The starting design was a 124-residue nanobody (VHH) directed at a YbhB/YbcL family Raf kinase inhibitor-like protein from a Deltaproteobacteria bacterium. As modelled, it had no well-defined seat on that target. Nothing was measured in the laboratory: every structure and every effect on binding was predicted by a model.

Target sequence: MNLTCSRARRLAAITAITGFAGLAGQAAAFTLSSPAFEPGGTIPQKHTCDGSATARERHAADTNAGVSPALVWRDSPSATKAFALVVDDPDTPTGSYVYWVLYDIPASQTSLSEGVARSEELPDGSKQGRNDFRNPFYQGPCPPRGDPLHRFVFTLYALAAPLDLPPAATKTAVMQAINRHKLGKAELIGQYGR

Starting nanobody sequence: QVQLQESGGGLVQAGGSLRLSCATSTHTSRVYALAWFRQAPGKEREFVAVLMEYFGFTDYANSVKNRFTISRDNAKNTVYLQMNSLKPEDTAVYYCAADEDFKDWDSPSSYANWGQGTQVTVSS

Co-folded model of the target and the binder:
């Protein structure tokens, strides 16, 4: 009586059910990239203090600002109502020095063009906060000559609501508001040394 | 700990110039914020200028912009404040300050290291 072959066919149906459960966990990750540099790669000079350095351009708070890089993101959380971007150098003596604060980027956007204007408020309704140089705009990387390469961490936060802060808000106020509203974040790291 | 000693204060007529010096006790690394503050009688100590050599950054109080210049001579461990076009309202005790905190450079509470001060008097 050959009963062993008919029992093996019933175990195959259980394997098919296990395979179906695996498809529910494959959500795309929220990612940030730049056409200007690869993740972990070198930030091009045009986006740094060395890209716009003339004697006159080194004067006052505008000196060594550089042109902001283009950024592209995708697969933000579906509940996203706005974005915020913070750029910092974690390789300073204080462990963090903020170079750019941008908030209330419209939820419809998936990119920033290169060269965001040096203005507290932008045409799309987004706003720039004060970086650690007290400027409401992008500051280009300018690590000391002879230091090891510094990392520059671009962190894009997806927000459940606009921060609704005035233009040129302090970094502290912006970060506190981000922490109350964030749904997730995406990071891009570039490096620069001189 | 950095020790600081100001000099170069004195009496000057309006429109004149002075250069203040701040000798540091040792090689302060370029990781220090080096600042000048001033205090007029009966007033709070107020920010004048900062040098954060680490970032290649300087900043000034609006009341002194384009008249005052902060600079450093690393060979002499000395920070300078060049004060031009002086006004009677510039009359104060001027203090040199240093700290590693680069974020709140215009607040006196951010600075752990202070000099004794030097008097600047601008006559009308």
């Amino acid at each position: 009586m050959n009963l062993t072959c008919s029992r093996a066919r019933r175990l195959a149906a259980i394997t098919a059910i296990t395979g179906f459960a695996g498809l529910a966990g494959q959500a795309a990750a929220f990612t940030l990239s730049s056409p200007a540099f690869e993740p972990g790669g070198t930030i091009p000079q045009k986006h740094t203090c060395d890209g716009s350095a003339t004697a006159r351009e080194r004067h006052a708070a505008d000196t060594n600002a550089g042109v902001s890089p283009a950024l592209v993101w995708r697969d933000s959380p579906s509940a996203t109502k706005a974005f915020a971007l913070v750029v910092d150098d974690p390789d300073t003596p204080t462990g963090s020095y903020v170079y750019w604060v941008l908030y209330d980027i419209p939820a419809s956007q998936t990119s920033l063009s290169e060269g965001v204007a040096r203005s507290e408020e932008l045409p799309d309704g987004s706003k720039q906060g004060r970086n650690d140089f007290r400027n409401p705009f992008y500051q280009g990387p300018c690590p000391p000559r002879g230091d090891p390469l510094h990392r520059f961490v671009f962190t894009l936060y997806a927000l459940a609501a606009p921060l609704d802060l005035p233009p040129a808000a302090t970094k502290t106020a912006v970060m506190q508001a981000i922490n109350r509203h964030k749904l997730g974040k995406a990071e891009l790291i570039g490096q620069y040394g001189r | 700990q950095v020790q600081l000693q100001e000099s170069g204060g004195g009496l000057v007529q309006a429109g004149g110039s002075l250069r203040l010096s701040c000798a540091t006790s040792t090689h302060t690394s370029r990781v220090y914020a080096l600042a000048w503050f001033r205090q007029a009688p009966g007033k709070e100590r107020e920010f004048v200028a900062v040098l954060m050599e680490y970032f290649g950054f300087t900043d000034y109080a609006n009341s002194v912009k384009n008249r005052f210049t902060i600079s450093r001579d690393n060979a002499k461990n000395t920070v300078y404040l060049q004060m031009n076009s002086l006004k009677p309202e510039d009359t104060a005790v001027y203090y040199c300050a240093a700290d590693e905190d680069f974020k709140d450079w215009d607040s006196p509470s951010s600075y752990a290291n202070w000099g004794q001060g030097t008097q600047v008097t601008v006559s009308s």

Residues are numbered sequentially along each chain, not by an antibody scheme.

## Trial 1: Y54M

Y54M exchanged a tyrosine in the binder's CDR2, which had no assignable target partners, for a flexible methionine. This change tended to worsen predicted binding, and the starting design remained the current lead. The variant could not be placed reliably either, so contacts did not explain the difference.

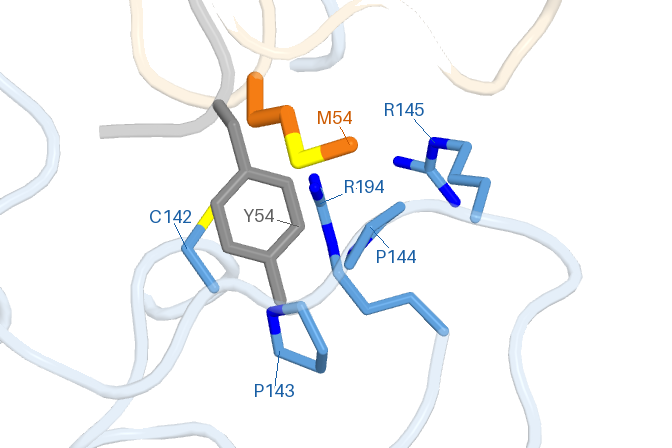
Y54M, with the old binder laid onto the new pose, showing the old side chain in gray, the new one in orange, and target C142, P143, P144, R145 and R194 in blue. Each close-up shows one of several predicted models, with close polar atoms joined by dashes; some don't hold up in repeat predictions, and the text doesn't count them.

## Trial 2: R30H

R30H replaced a CDR1 arginine, also without known partners, with a shorter, mostly neutral histidine. With it engineered in, the target was predicted to find the binder a looser partner, and the change was dropped. The binding geometry remained uncertain, leaving the loss of charge or reach as only a possible cause.

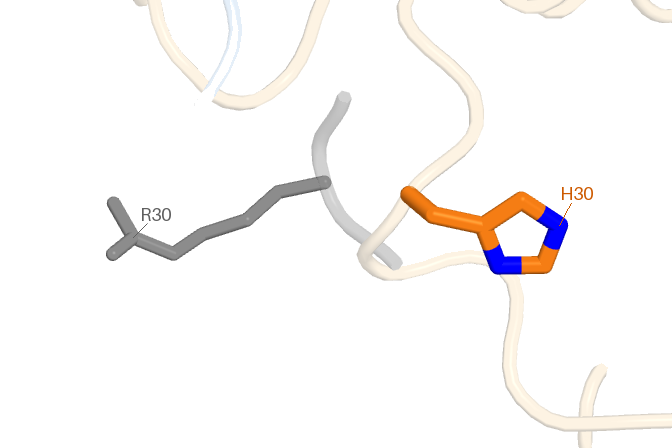
R30H, with the old binder laid onto the new pose and no target residue near enough to draw.

## Trial 3: D104N

D104N turned a CDR3 aspartate with no established contacts into its neutral amide. The variant's predicted affinity rose above that of the starting design, and it became the current lead. The nanobody now took up a defined position, in which N104 only grazed target R134. So faint a contact hardly explained the gain; removing a charge from the acidic CDR3 may instead have favored a loop shape suited to the target.

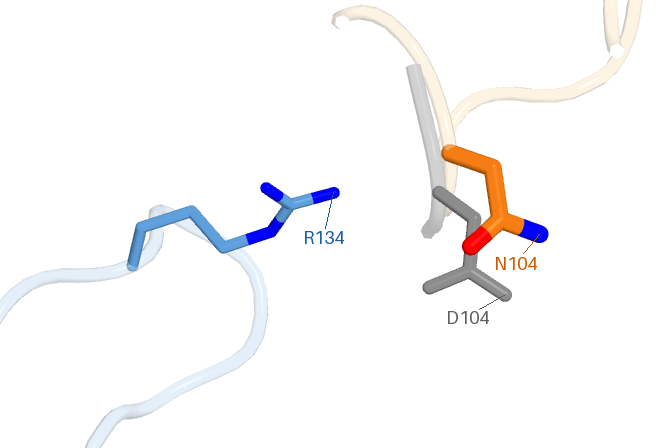
D104N beside target R134.

## Trial 4: F55L+K103M

F55L+K103M altered CDR2 and CDR3 together. Binder F55 had rested against target T92, Y97 and F133. Binder K103 had lain along target Y97, hydrogen-bonded to the backbone of S96 and used its own backbone to bond to R134, though it sat near the like charge of target K171.

The pair worsened predicted binding greatly and was discarded. The variant had no dependable placement. Losing the aromatic ring, the lysine's hydrogen-bonding tip or both probably outweighed any relief of repulsion.

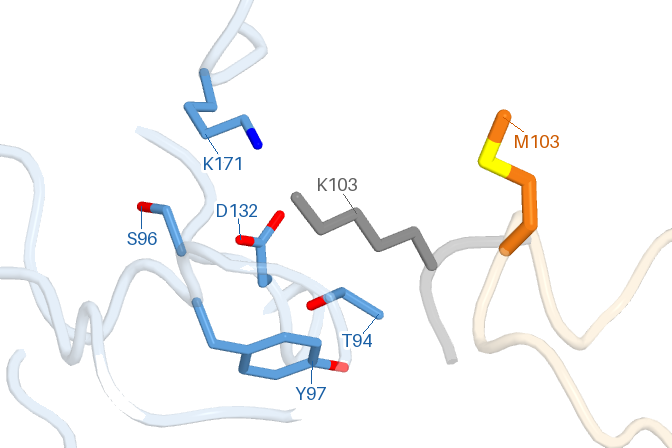
K103M, with the variant laid onto the earlier design's pose, among target T94, S96, Y97, D132 and K171.

## Trial 5: F102Y+W105I

F102Y+W105I changed two CDR3 aromatics. Binder F102 had leaned on target Y97 and bonded to it through the main chain, while binder W105 had lain against target R134. The modelled result was a looser partner for the target, and the current lead stood. No clear binding arrangement remained. An indole offers arginine a broad, electron-rich face that isoleucine lacks, but the hydroxyl added at position 102 could also have contributed.

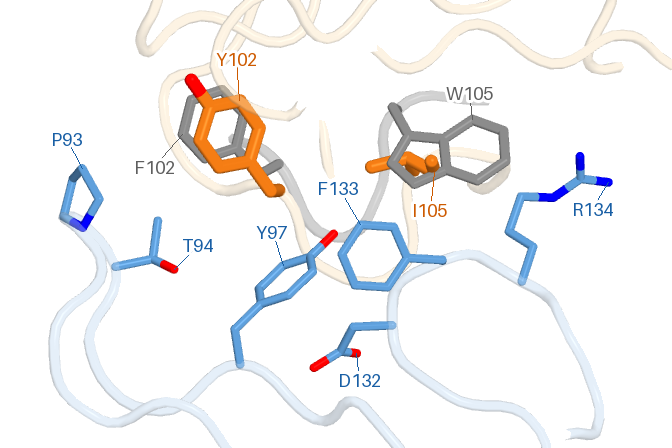
F102Y+W105I with target P93, T94, Y97, D132, F133 and R134.

## Trial 6: V31F+Y54L

V31F+Y54L added a ring to CDR1 and removed one from CDR2. Binder V31 had only brushed target P93, whereas binder Y54 had nestled among target T92, P93, P144 and H150 and hydrogen-bonded to D147. Predicted affinity sank far below the current lead, and neither change was kept. The model could no longer seat the nanobody reliably. Leucine supplies neither tyrosine's flat face nor its hydroxyl, a plausible cause in line with Y54M, although crowding by F31 could not be excluded.

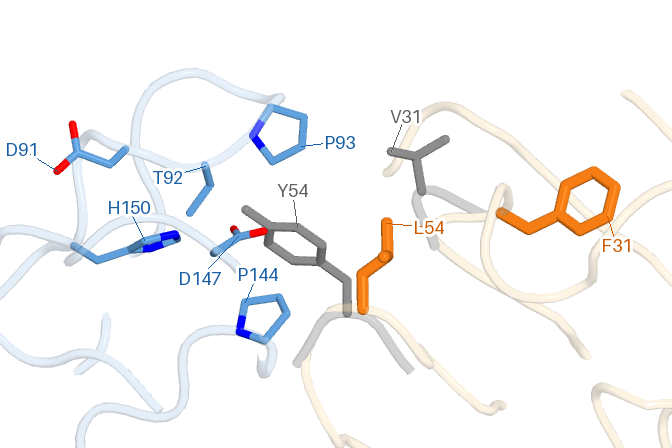
V31F+Y54L, with the variant laid onto the earlier design's pose, near target D91, T92, P93, P144, D147 and H150.

## Trial 7: V31K

V31K put a long, positively charged lysine in place of the valine that had skimmed target P93. This change greatly improved predicted binding and joined D104N in the current lead.

K31 itself made no persistent contact with the target, and the gains appeared elsewhere. Binder Y54 formed a hydrogen bond to target H150, binder K103 settled against target T94, and binder W105 bonded to the backbone of target D132. The benefit was therefore probably indirect, with a flexible, water-compatible residue at the rim perhaps letting the loops seat better.

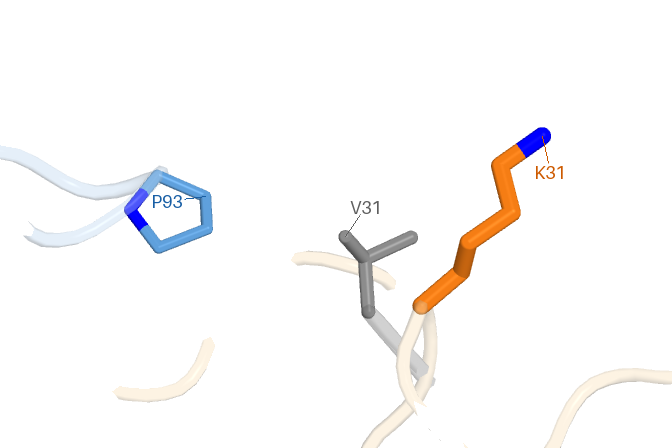
V31K beside target P93.

## Trial 8: W105E

W105E substituted glutamate for the CDR3 tryptophan that had covered target F133 and R134 and bonded to the backbone of D132. The target was predicted to find this binder a far looser partner, so tryptophan stayed. The complex lost its defined geometry. Although glutamate might in principle pair with target R134, the site appeared to favor the indole's broad surface and hydrogen-bond donor, both also absent from the earlier isoleucine.

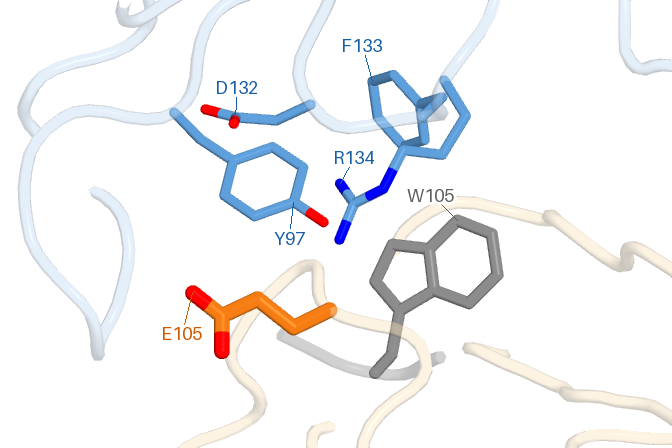
W105E, with the variant laid onto the earlier design's pose, near target Y97, D132, F133 and R134.

## Trial 9: R30Q+D101G

R30Q+D101G removed a charge from both CDR1 and CDR3. Binder R30 had rested on target P144 and formed a salt bridge with D147; binder D101 had scarcely reached target T94. The variant's computed affinity fell below the current lead, and it was set aside.

Q30 still lay on target P144 but lacked the salt bridge, and G101 remained marginal. Binder M52 gained contact with target F133, while binder K103 lost its packing on target T94 and its backbone bond to R134. The missing ion pair was a likely cost, consistent with R30H, though glycine may also have loosened CDR3.

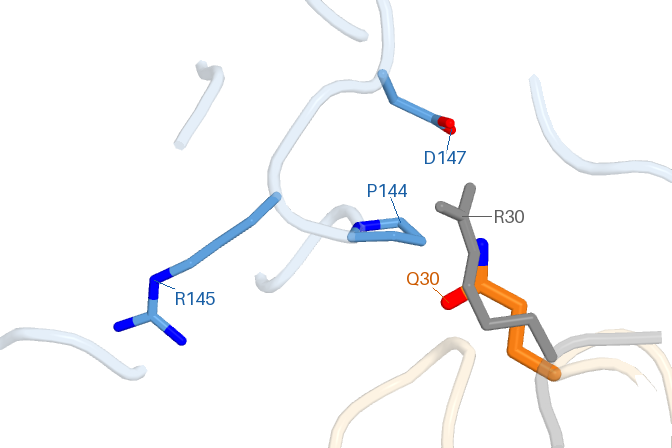
R30Q with target P144, R145 and D147.

## Trial 10: Y54D

Y54D placed a short acid where the binder's tyrosine had touched target P93, P144 and H150 and hydrogen-bonded to D147 and H150. It worsened modelled binding severely and was not retained. No trustworthy arrangement emerged. Aspartate would cover little of the prolines and could repel target D147. Together with the methionine and leucine variants, this suggested that the site favored tyrosine's combination of ring and hydroxyl.

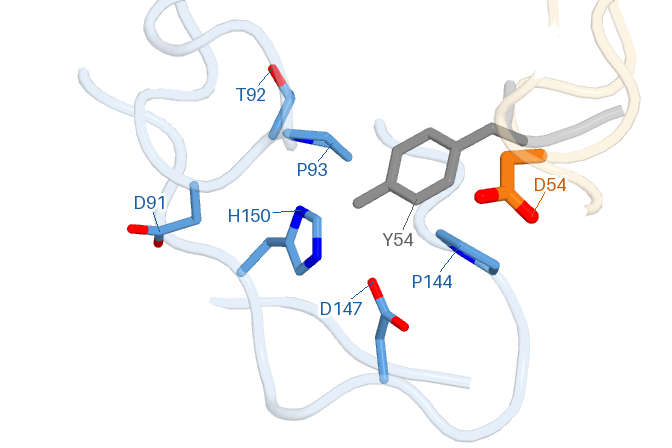
Y54D, with the variant laid onto the earlier design's pose, near target D91, T92, P93, P144, D147 and H150.

## Trial 11: F55W

F55W enlarged the CDR2 ring that had sat against target T92, Y97 and F133. With this change, the binder was expected to be a much looser partner, and the current lead was unchanged. The variant found no settled position. Aromatic character alone was apparently insufficient, and the indole may have been too bulky for the space.

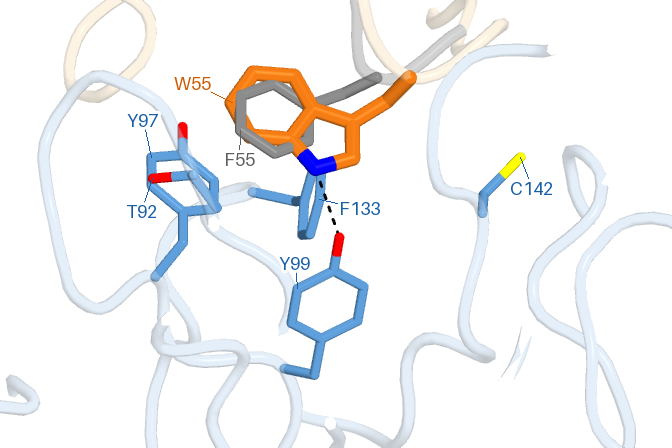
F55W among target T92, Y97, Y99, F133 and C142.

## Trial 12: F55T

F55T gave the same position, facing target T92, Y97 and F133, a small polar side chain. Predicted affinity dropped far below the current lead, so phenylalanine stayed. The nanobody's placement again became uncertain. Threonine probably left the aromatic patch poorly covered; alongside the tryptophan and leucine variants, this pointed to a close match between the site and a phenyl ring.

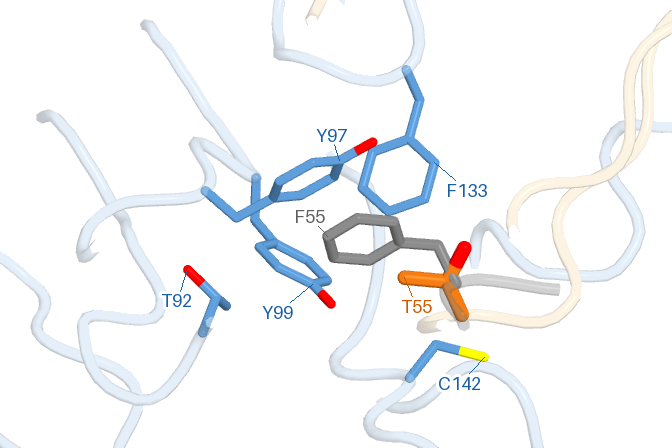
F55T among target T92, Y97, Y99, F133 and C142.

## Trial 13: F57Y

F57Y added a hydroxyl to a CDR2 ring that had leaned on target F133. The change tended to weaken predicted binding and was not carried forward. Yet Y57 kept that packing and gained hydrogen bonds to target N135 and the backbone of F133. The contacts thus did not explain the result, although new hydrogen bonds need not repay the cost of stripping water from a hydroxyl.

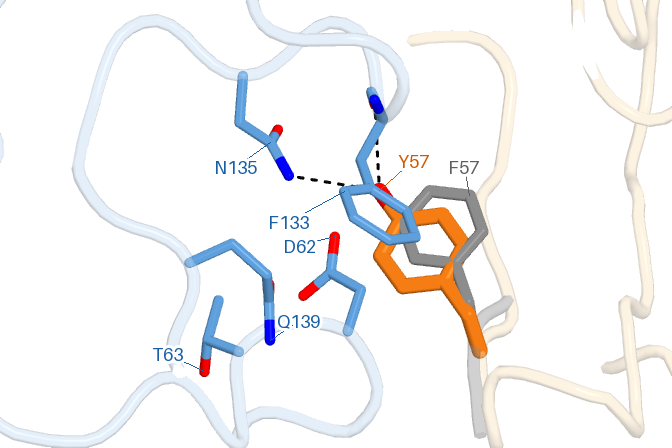
F57Y with target D62, T63, F133, N135 and Q139.

## Trial 14: F55M+F57Y

F55M+F57Y altered both CDR2 phenylalanines, which had shared target F133, with binder F55 also meeting target T92 and Y97. The model made this variant a far looser partner, and it was rejected. Its position on the target was unresolved. Because F57Y alone had cost less and preserved a defined complex, the further loss probably came from replacing the rigid ring at position 55 with methionine.

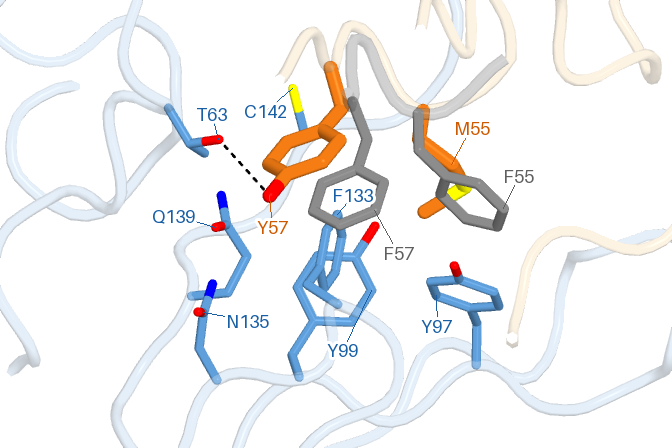
F55M+F57Y with target T63, Y97, Y99, F133, N135, Q139 and C142.

## Trial 15: G56D+F102M

G56D+F102M introduced an acid into CDR2 and a methionine into CDR3. Binder G56 had made no lasting target contact; binder F102 had lain over target P93, T94 and Y97, its backbone bonding to Y97. The variant's predicted affinity rose above the current lead, which it replaced.

D56 likewise had no regular partner. M102 gave up packing against target Y97 but still covered P93 and T94, and its backbone now bonded to T94 as well as Y97. Binder K31 also came to rest on target P93. Methionine's flexibility may have let the main chain fit this target loop better, but neither change was tested alone.

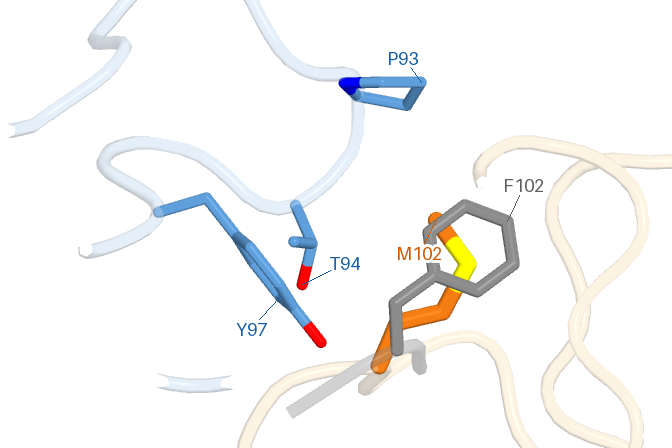
F102M with target P93, T94 and Y97.

## The resulting design and the target's preferences

The best design overall carried V31K+G56D+F102M+D104N. It had a confidently modelled interface and was predicted to bind far better than the starting nanobody.

Final sequence: QVQLQESGGGLVQAGGSLRLSCATSTHTSRKYALAWFRQAPGKEREFVAVLMEYFDFTDYANSVKNRFTISRDNAKNTVYLQMNSLKPEDTAVYYCAADEDMKNWDSPSSYANWGQGTQVTVSS

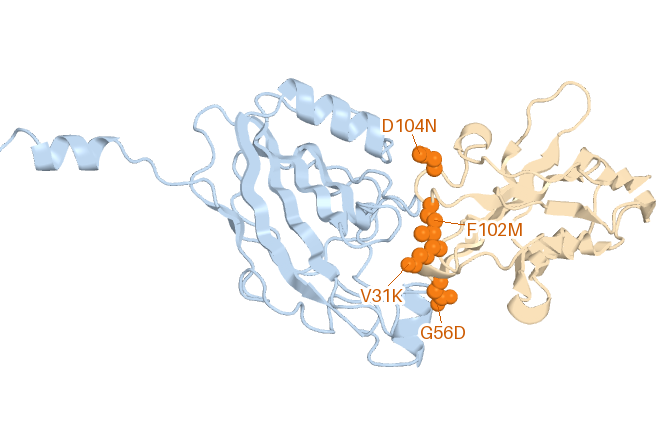
The whole final complex, with the target in pale blue, the binder in pale orange and the side chains that differ from the start as orange spheres.

The predictions favored aromatic side chains of particular shapes against this site, built mostly from target loops. In CDR2, they favored tyrosine at 54, resting on target P93 and P144 and bonding to D147 and H150; phenylalanine at 55, against target T92, Y97 and F133; and phenylalanine at 57, also on F133. In CDR3, they favored tryptophan at 105, spanning target F133 and R134 and bonding to the backbone of D132.

Polar contacts completed the modelled interface. Binder M102 and K103 packed and hydrogen-bonded along the target stretch from P93 to Y97, binder R30 paired with target D147, and binder D106, which was never varied, paired with target R134. At the rim, the predictions favored lysine at binder position 31 and neutral asparagine at 104, although neither made much direct contact when introduced. They argued against acids at binder positions 54 and 105, a larger or non-aromatic residue at 55, a hydroxyl at 57, and giving up the arginine at 30.